A nanobody against a putative secreted Zn-dependent protease

The target is a putative secreted Zn-dependent protease from Hymenobacteraceae, possibly one domain of it: MSLSFISLWLSTLLFSPSPAAKPEPKPAAVEASVSMIPWSGQKRLTWDDFAGSPASENQHHALTSTNMEMKVKCEKNQLKFRVEAVFNPRESWTKNRKSAALLAHEQLHFDLTELHARMLRKRLAELPNACSRGAADLNRYANEAFTNWHKEQDLYDSQCHHGLDKARQQEWVENVAARLLELEQYAS

The starting nanobody, numbered sequentially rather than by an antibody scheme, is: QVQLVESGGGLVQAGDSLRLSCAASGRTSSIRTSAWFRQAPGKEREFVAAIRWSDGNTYYADSVRGRFTISKDNAKNTVNLRMNSLKSEDTAIYYCAAPHYSLLDGFDISGFYSYWGQGTQVTVSS

Structure prediction before any mutation:
């Protein structure tokens, strides 16, 4: 019980920076962004995507490293942004590569990340184009989105007992799928 | 989730140099951009300098370009501001700031910044 909440949402700590070495989107941040898997409605995770090594003292059976990557710029006084739900293979691991039920549980952590990314994209679409007028609201919406995302990720694991409660797991799967569909126009 | 703490302020004479430091703690891996702002009494907060952690690119307000240098220390999770040739007009509270996201442009827009330190006073006497 006590350790389950810690392991499953280290995603924000893992999101940053241990960039491998080279300059970014020019070449070097390429390494960090190339290793990340963007969320897809067409391709689900497989255990081969979980490339990390399990922490032997961690009592959880798997860890999903997922995050919302948000990039913002002001270009010619036009506010531009991109929000992307991503999965980090090197920071995600499993102790059980044979469990389809566990994989489905871990996949929903990623689906929840996309769901919250869609809700944020929806709010951001309403911002004024002028950078100074939109910047404070963008900042506030982002802070609220990350807060709500963390809360729902915690609630998901709490209610599903990390995937062991099959009935609750199915309710969450159906709820998230319906909410993703409702927000499909805000897919990236 | 991120705390920023400035240090290094003080009283100096015009022409002197001073080095400010901003230490980050908490989820420091989420910091992709760091900036310094300043606020003189009775004035609005203004941009001073920014650095992008991924490539080290730096950005400066015109009023400090050539005199101030922003730099980062990845090992210590700190961002520094070296201030040379200080003028009385540089007297202000200096704030370290970082956005909640990867900021690729618009570094001078204070509204983009989520995390702010408490500030450190710099006073330049003639």
């Amino acid at each position: 019980m006590s350790l389950s909440f810690i392991s499953l949402w280290l995603s924000t700590l893992l999101f940053s920076p241990s960039p491998a070495a080279k300059p970014e989107p020019k070449p070097a941040a390429v390494e960090a962004s190339v290793s990340m898997i963007p969320w897809s409605g067409q391709k689900r995770l497989t255990w081969d995507d979980f490339a990390g090594s399990p922490a032997s003292e961690n009592q959880h059976h798997a860890l999903t490293s997922t995050n919302m990557e948000m990039k913002v710029k002001c270009e010619k006084n036009q506010l531009k942004f991109r929000v992307e739900a991503v999965f980090n293979p090197r920071e995600s691991w499993t102790k059980n590569r044979k469990s389809a039920a566990l994989l489905a549980h871990e996949q929903l952590h990623f689906d929840l990340t996309e769901l919250h990314a869609r809700m944020l994209r929806k709010r951001l679409a309403e911002l004024p184009n002028a950078c100074s007028r939109g910047a404070a609201d963008l900042n506030r919406y982002a802070n609220e989105a990350f807060t709500n995302w963390h809360k729902e990720q915690d609630l998901y694991d709490s209610q599903c007992h990390h995937g062991l409660d099959k009935a609750r797991q199915q309710e969450w799967v159906e709820n998230v799928a319906a909410r993703l569909l409702e927000l499909e126009q805000y897919a990236s | 989730q991120v705390q920023l703490v400035e240090s290094g302020g003080g009283l100096v004479q015009a022409g002197d140099s001073l080095r400010l430091s901003c230490a980050a703690s908490g989820r420091t891996s989420s910091i992709r951009t760091s900036a310094w702002f300043r606020q003189a009494p009775g004035k609005e907060r203004e941009f001073v300098a920014a650095i992008r952690w991924s490539d080290g690119n730096t950005y400066y307000a015109d009023s400090v370009r050539g005199r101030f240098t922003i730099s980062k220390d990845n090992a210590k999770n700190t961002v520094n501001l070296r201030m040379n040739s200080l003028k009385s007009e540089d007297t202000a509270i200096y704030y370290c700031a970082a956005p909640h996201y990867s900021l690729l442009d618009g570094f001078d827009i204070s509204g983009f910044y989520s995390y702010w330190g408490q500030g450190t006073q710099v006073t330049v006497s003639s």

Every structure and outcome here is computed by a prediction model, and no binding has been measured.

1. D105Y and Y113F, both in the binder's CDR3, give a variant that is predicted to bind far worse. Asp105 lies against the target's Lys73 and Cys74, while Tyr113 only grazes its Asn139. The variant cannot be placed reliably, so there are no new contacts to read. An aromatic ring may be too bulky at 105, but the loss of the Tyr113 hydroxyl could also matter. The starting design remains the current lead.

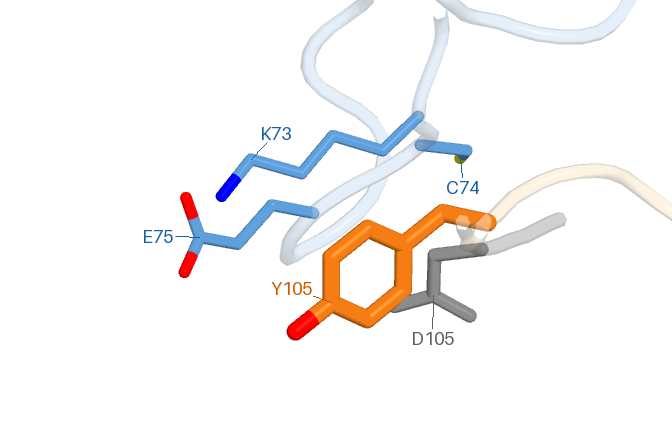
D105Y near the target's Lys73, Cys74 and Glu75, with the variant laid onto the earlier pose; in the close-ups, old side chains are gray, new ones orange and target residues blue. Dashes in these pictures mark polar contacts in a single prediction; the text follows the consensus of the predictions, so the two can differ.

2. With S34A in CDR1 and S114G in CDR3, the nanobody is predicted to bind better. Position 34 has no consistent contact with the target in either form. Ser114 hydrogen-bonds to the target's helical Asn139, which glycine merely brushes, but the binder moves and its Phe112 picks up the target's Leu138. Removing the side chain may let CDR3 settle against the helix, though an indirect effect of Ala34 is also possible. Both substitutions are carried forward.

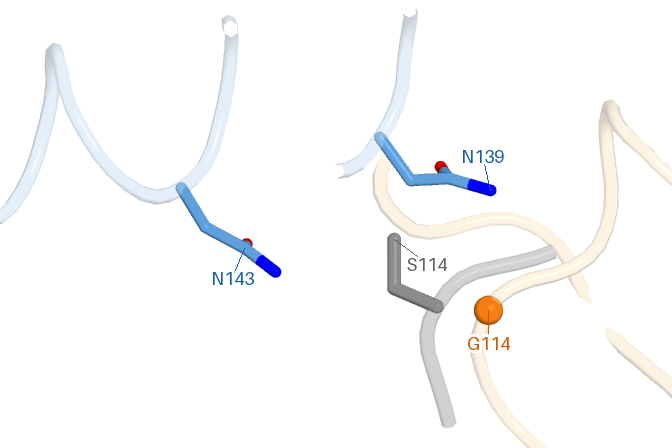
S114G beside the target's Asn139 and Asn143.

3. D105Y and Y113F, now made on the new lead, are again predicted to bind far worse. Binder residues Asp105 and Tyr113 have the same partners as before, the target's Lys73 and Cys74 for one and, faintly, Asn139 for the other. Once more no dependable complex emerges. The changes at 34 and 114 do not rescue this pair, and it is dropped.

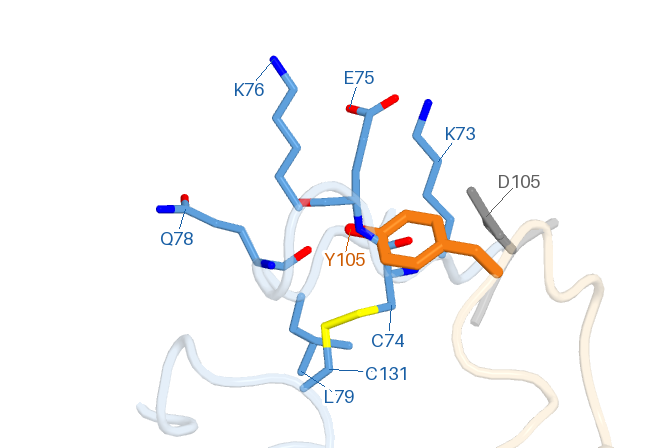
D105Y, with the variant superposed on the earlier pose, among target residues including Lys73, Cys74, Glu75 and Leu79.

4. The CDR1 substitution R27L is predicted to bind worse. In the starting design Arg27 hydrogen-bonds to the target's His150, but in the current lead it has no persistent partner. Leucine makes only a glancing contact with the target's Ile6 as the binder repositions. These contacts do not explain the decline. Arg27 stays.

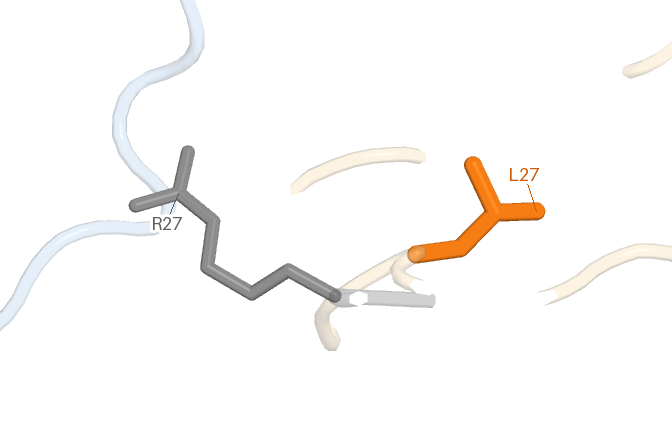
R27L, with the old binder laid onto the new pose and no target residue near enough to draw.

5. Combining S102W and D105M in CDR3 yields a design predicted to bind far worse. The binder's Ser102 forms backbone-to-backbone hydrogen bonds with the target's Met70 and Val72 and rests against Lys71, much as one β-strand pairs with another. Asp105 continues along that strand at Lys73 and Cys74. The variant has no trustworthy placement. Such pairing needs the main chains close together, and either larger side chain might interfere. Neither is kept.

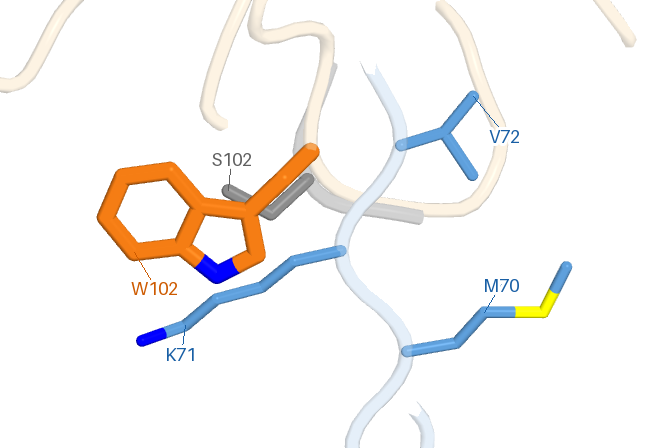
S102W next to the target's Met70, Lys71 and Val72, with the variant overlaid on the earlier pose.

6. F112L alone, in CDR3, is predicted to bind worse. The binder's Phe112 spans a hydrophobic patch between the target's strands and helix, touching Val72, Cys74, Leu79, Ala135 and Leu138. Leucine retains only Ala135, and the nanobody adopts a different pose. This single substitution suggests that hydrophobicity is not enough here, and that the breadth of the ring is needed to reach both sides of the patch. Phe112 is retained.

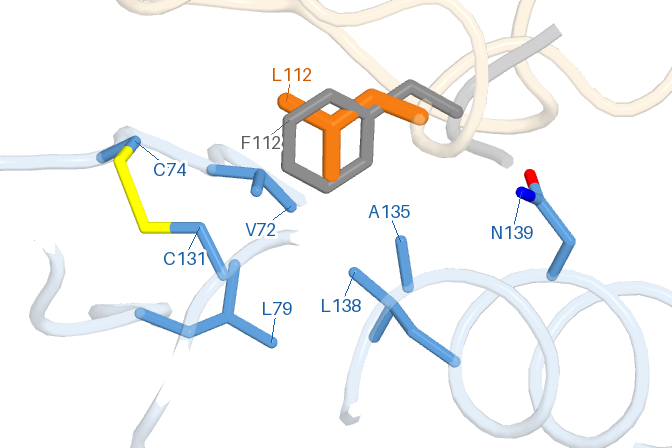
F112L among target residues including Val72, Cys74, Leu79, Ala135 and Leu138.

7. The CDR3 pair L103R and I109W is predicted to bind far worse than the current lead. The binder's Leu103 sits against the target's Val72, and Ile109 against its Cys74 and Cys131, so both are aliphatic residues on nonpolar surface. The model cannot settle on a complex for the variant. Arginine would bring a charge to that surface and tryptophan might crowd it, but the trial cannot separate the two effects. The lead is unchanged.

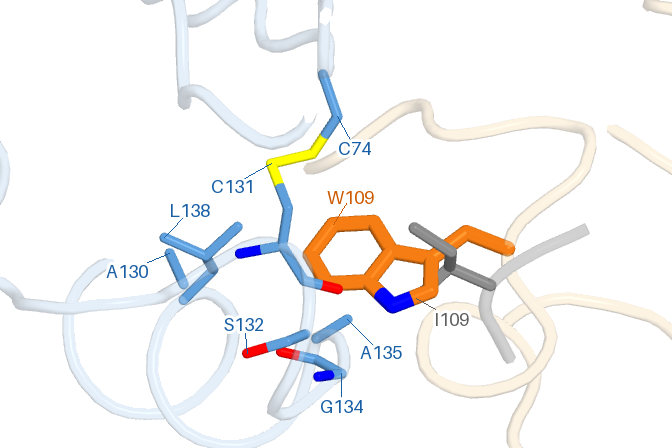
I109W near target residues including Cys74, Cys131, Ala135 and Leu138.

8. When L103F is paired with Y113G in CDR3, the nanobody is predicted to bind far worse. Leu103 contacts the target's Val72 and Tyr113 only skims its Asn139; where their replacements would lie is uncertain. Phenylalanine keeps position 103 nonpolar but changes its shape, while glycine removes a ring that may support the loop. Every variant so far that alters 103 or 113 has fared badly, though always with a second change. Both substitutions are discarded.

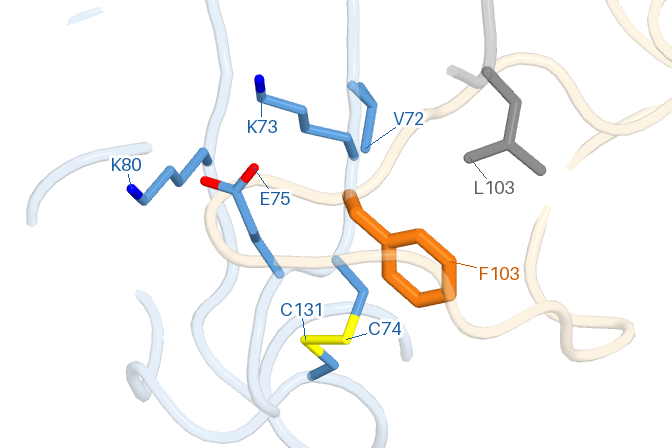
L103F, with the variant laid onto the earlier pose, near target residues including Val72, Lys73 and Cys74.

9. H100R together with I109P, both in CDR3, is predicted to bind far worse. In the current lead, His100 hydrogen-bonds to Asn143 on the target's helix and Ile109 touches its Cys74 and Cys131. No convincing docking survives the change. Arginine may be too long to reproduce the histidine's bond, and proline restricts the backbone and could reshape the loop. His100 and Ile109 remain.

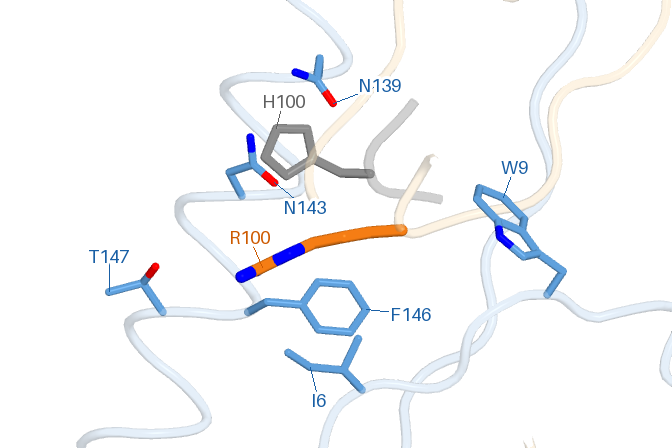
H100R among target residues including Asn139, Asn143, Phe146 and Thr147.

10. P99I, near the start of CDR3, is predicted to bind better. Pro99 makes no regular contact, and isoleucine only just reaches the target's Asn139, so the informative changes lie elsewhere. As the binder adjusts, its Tyr101 gains contact with the target's Ala142, and the backbone hydrogen bond to Asn139 passes from Gly111 to Gly114, while Phe112 lets go of Leu138. Releasing the proline's constraint probably allows the loop to sit differently on the helix. This variant becomes the current lead.

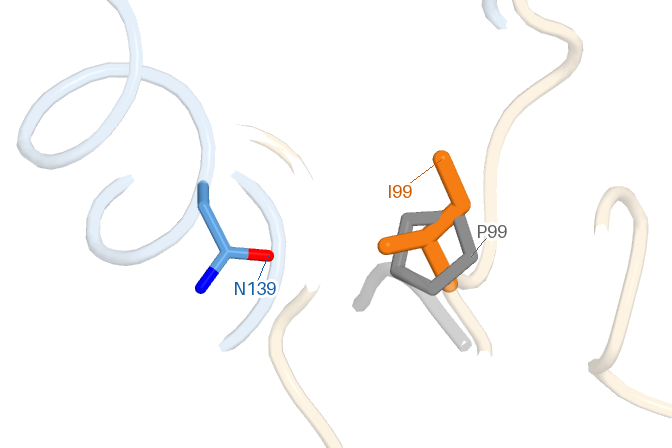
P99I and the target's Asn139, with the old binder superposed on the new pose.

11. A variant carrying S29V in CDR1 and G106N in CDR3 is predicted to bind worse. Neither serine nor valine at 29 engages the target consistently. Gly106 lightly touches the target's Ser18 and Cys74, whereas asparagine lies against Cys74 and hydrogen-bonds to its backbone. However, the binder moves and the neighboring Asp105 loses Lys73 and Cys74. The new bond may therefore come at the cost of existing packing, although Val29 cannot be cleared. The pair is not kept.

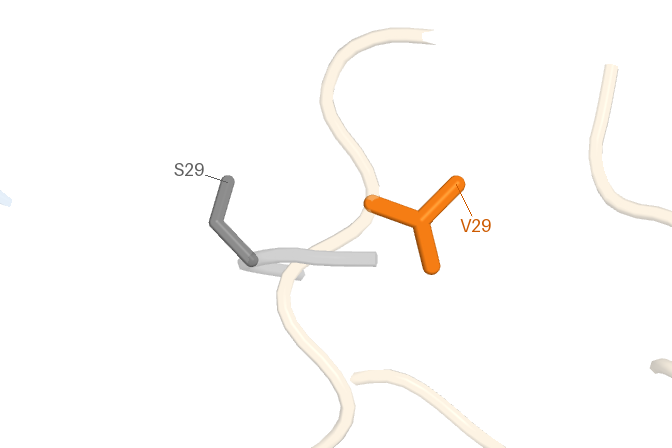
S29V, with the old binder laid onto the new pose and no target residue within drawing range.

12. R32K in CDR1 with G111L in CDR3 is predicted to bind far worse. Arg32 forms a salt bridge with the target's Glu69; lysine has the same charge but loses the bridge and only brushes Asn67. Gly111 lies lightly against the target's Ala135, Ala136 and Asn139, and leucine holds none of them. The binder's Tyr101 gains a hydrogen bond to Asn139 as Gly114 loses its own. Arginine's reach may matter at 32, and there may be little room beside the helix at 111. The current lead stands.

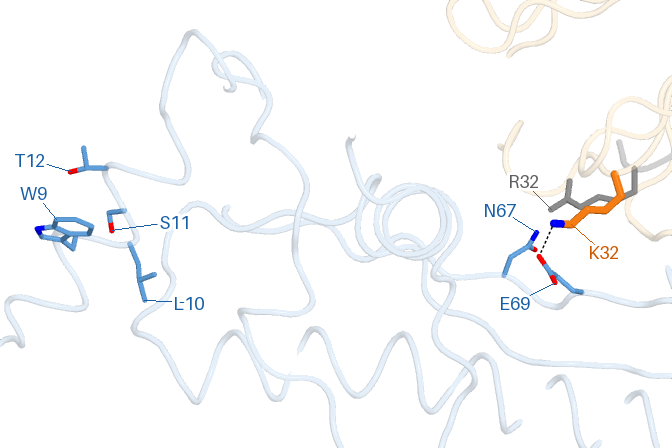
R32K near target residues including Thr12, Asn67 and Glu69.

13. Replacing two CDR3 aspartates through D105R and D108L gives a design predicted to bind far worse. Asp105 touches the target's Ser16, Pro17, Lys73 and Cys74 and hydrogen-bonds to the backbone of Ser18, while Asp108 also bonds to Ser18. Neither replacement finds a lasting partner. In the displaced binder, Leu104 also loses the target's Lys73 and Gly114 its bond to Asn139. Arginine could be repelled by Lys73, and a leucine side chain cannot hydrogen-bond, so both may contribute. Neither goes forward.

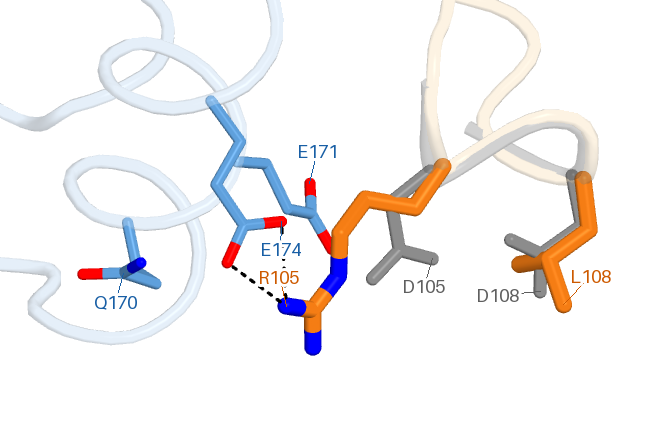
D105R and D108L, with the old binder overlaid on the new pose, near the target's Gln170, Glu171 and Glu174.

14. R27L returns, this time with S54L in CDR2, and the nanobody is predicted to bind better. Arg27 now lies against the target's His150 and hydrogen-bonds to it; leucine keeps the packing without the bond. Ser54 has no stable contact, and leucine there just reaches the target's Glu69. With a shift in position, the binder's Ser30 meets Phe146, His100 rests against Asn143, and Asp105 bonds to the backbone of Cys74. Since R27L alone lost ground in trial 4, the gain may depend on Leu54 or on the Ile99 background. Both substitutions join the lead.

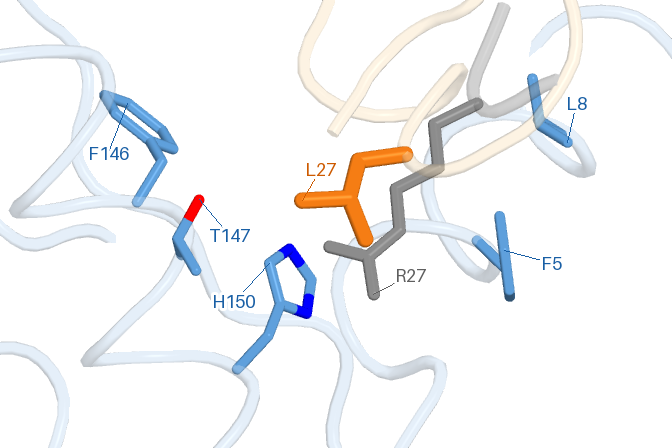
R27L among target residues including Phe146, Thr147 and His150.

15. With S29R in CDR1 and D105N in CDR3, the design is predicted to bind better. Ser29 only grazes the target's Ile6 and Leu8, whereas arginine forms a salt bridge with its Glu91. Asn105, close to aspartate in size, preserves the contacts with the target's Lys73 and Cys74 and the bond to the Cys74 backbone. A small rearrangement costs the binder's Ser102 its contact with Lys71, and Ile109 and Phe112 theirs with Cys74. The salt bridge is a plausible source of the gain, but neither change is tested alone. Both are carried forward.

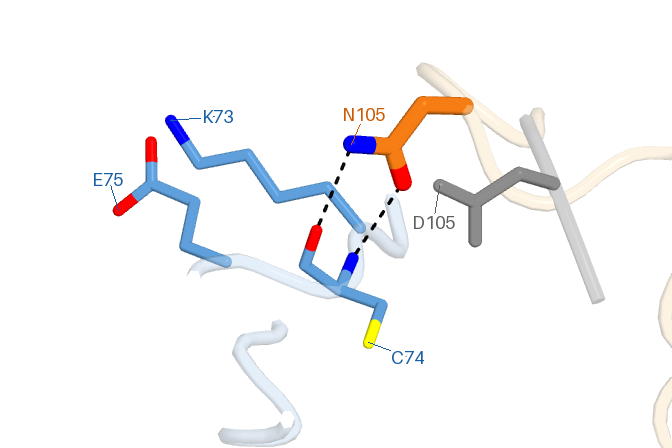
D105N beside the target's Lys73, Cys74 and Glu75.

16. The single CDR3 substitution G114D is predicted to bind far worse. Gly114 hydrogen-bonds through its backbone to the target's Asn139. With aspartate the nanobody docks differently, and residue 114 forms a salt bridge with the target's Arg82 while lying close to the like-charged Glu84. The usual site probably accommodates a charged side chain poorly, consistent with serine being tolerated and glycine appearing in a better design. Gly114 stays.

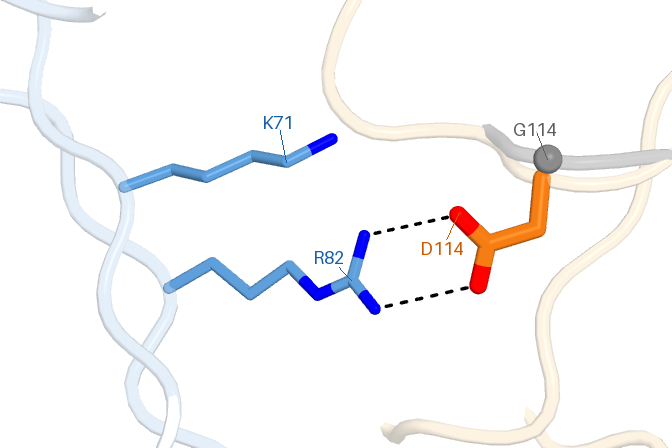
G114D near the target's Lys71 and Arg82, with the old binder laid onto the new pose.

The best design overall comes from trial 15 and carries R27L, S29R, S34A, S54L, P99I, D105N and S114G. It is predicted to bind far better than the starting nanobody, with a confidently modelled interface.

Its sequence is: QVQLVESGGGLVQAGDSLRLSCAASGLTRSIRTAAWFRQAPGKEREFVAAIRWLDGNTYYADSVRGRFTISKDNAKNTVNLRMNSLKSEDTAIYYCAAIHYSLLNGFDISGFYGYWGQGTQVTVSS

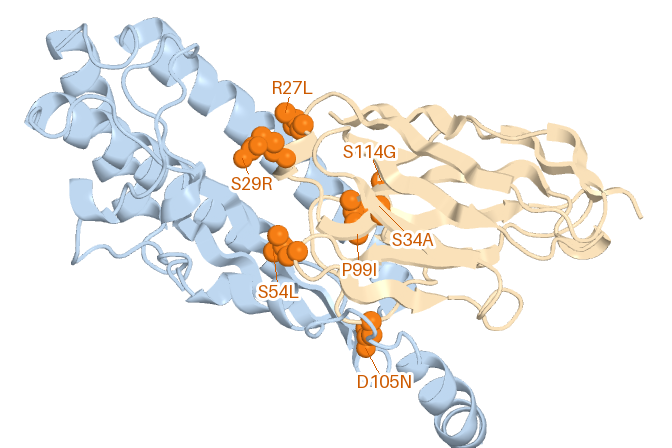
The whole final complex, with the target pale blue, the binder pale orange and side chains that differ from the start as orange spheres.

The predictions favor a binder whose CDR3 pairs with the target's Met70 to Cys74 strand and covers the hydrophobic surface between that strand and the adjacent helix. Binder residues Ser102 and Leu104 supply the backbone pairing, Leu103 rests on the target's Val72, and a short polar residue, Asn or Asp, suits 105. Aromatic rings at binder positions 101 and 112 bridge strand and helix, with phenylalanine preferred to leucine at 112. Along the helix, the models favor glycine at binder position 114, its backbone bonded to the target's Asn139, and isoleucine over proline at 99, with His100 against the target's Phe146. In CDR1, arginines at 29 and 32 pair with the target's Glu91 and Glu69, while Leu27 against its His150 is favored only in combination with other changes.

The clearest things to avoid are shrinking Phe112 and putting an acid at 114. Large residues at binder positions 102, 105 and 111, lysine at 32, and replacements of His100, Leu103, Asp108, Ile109 or Tyr113 are also disfavored, though that evidence comes only from paired substitutions. A new hydrogen bond or salt bridge is not favored when it comes at the expense of CDR3's hold on the strand and helix.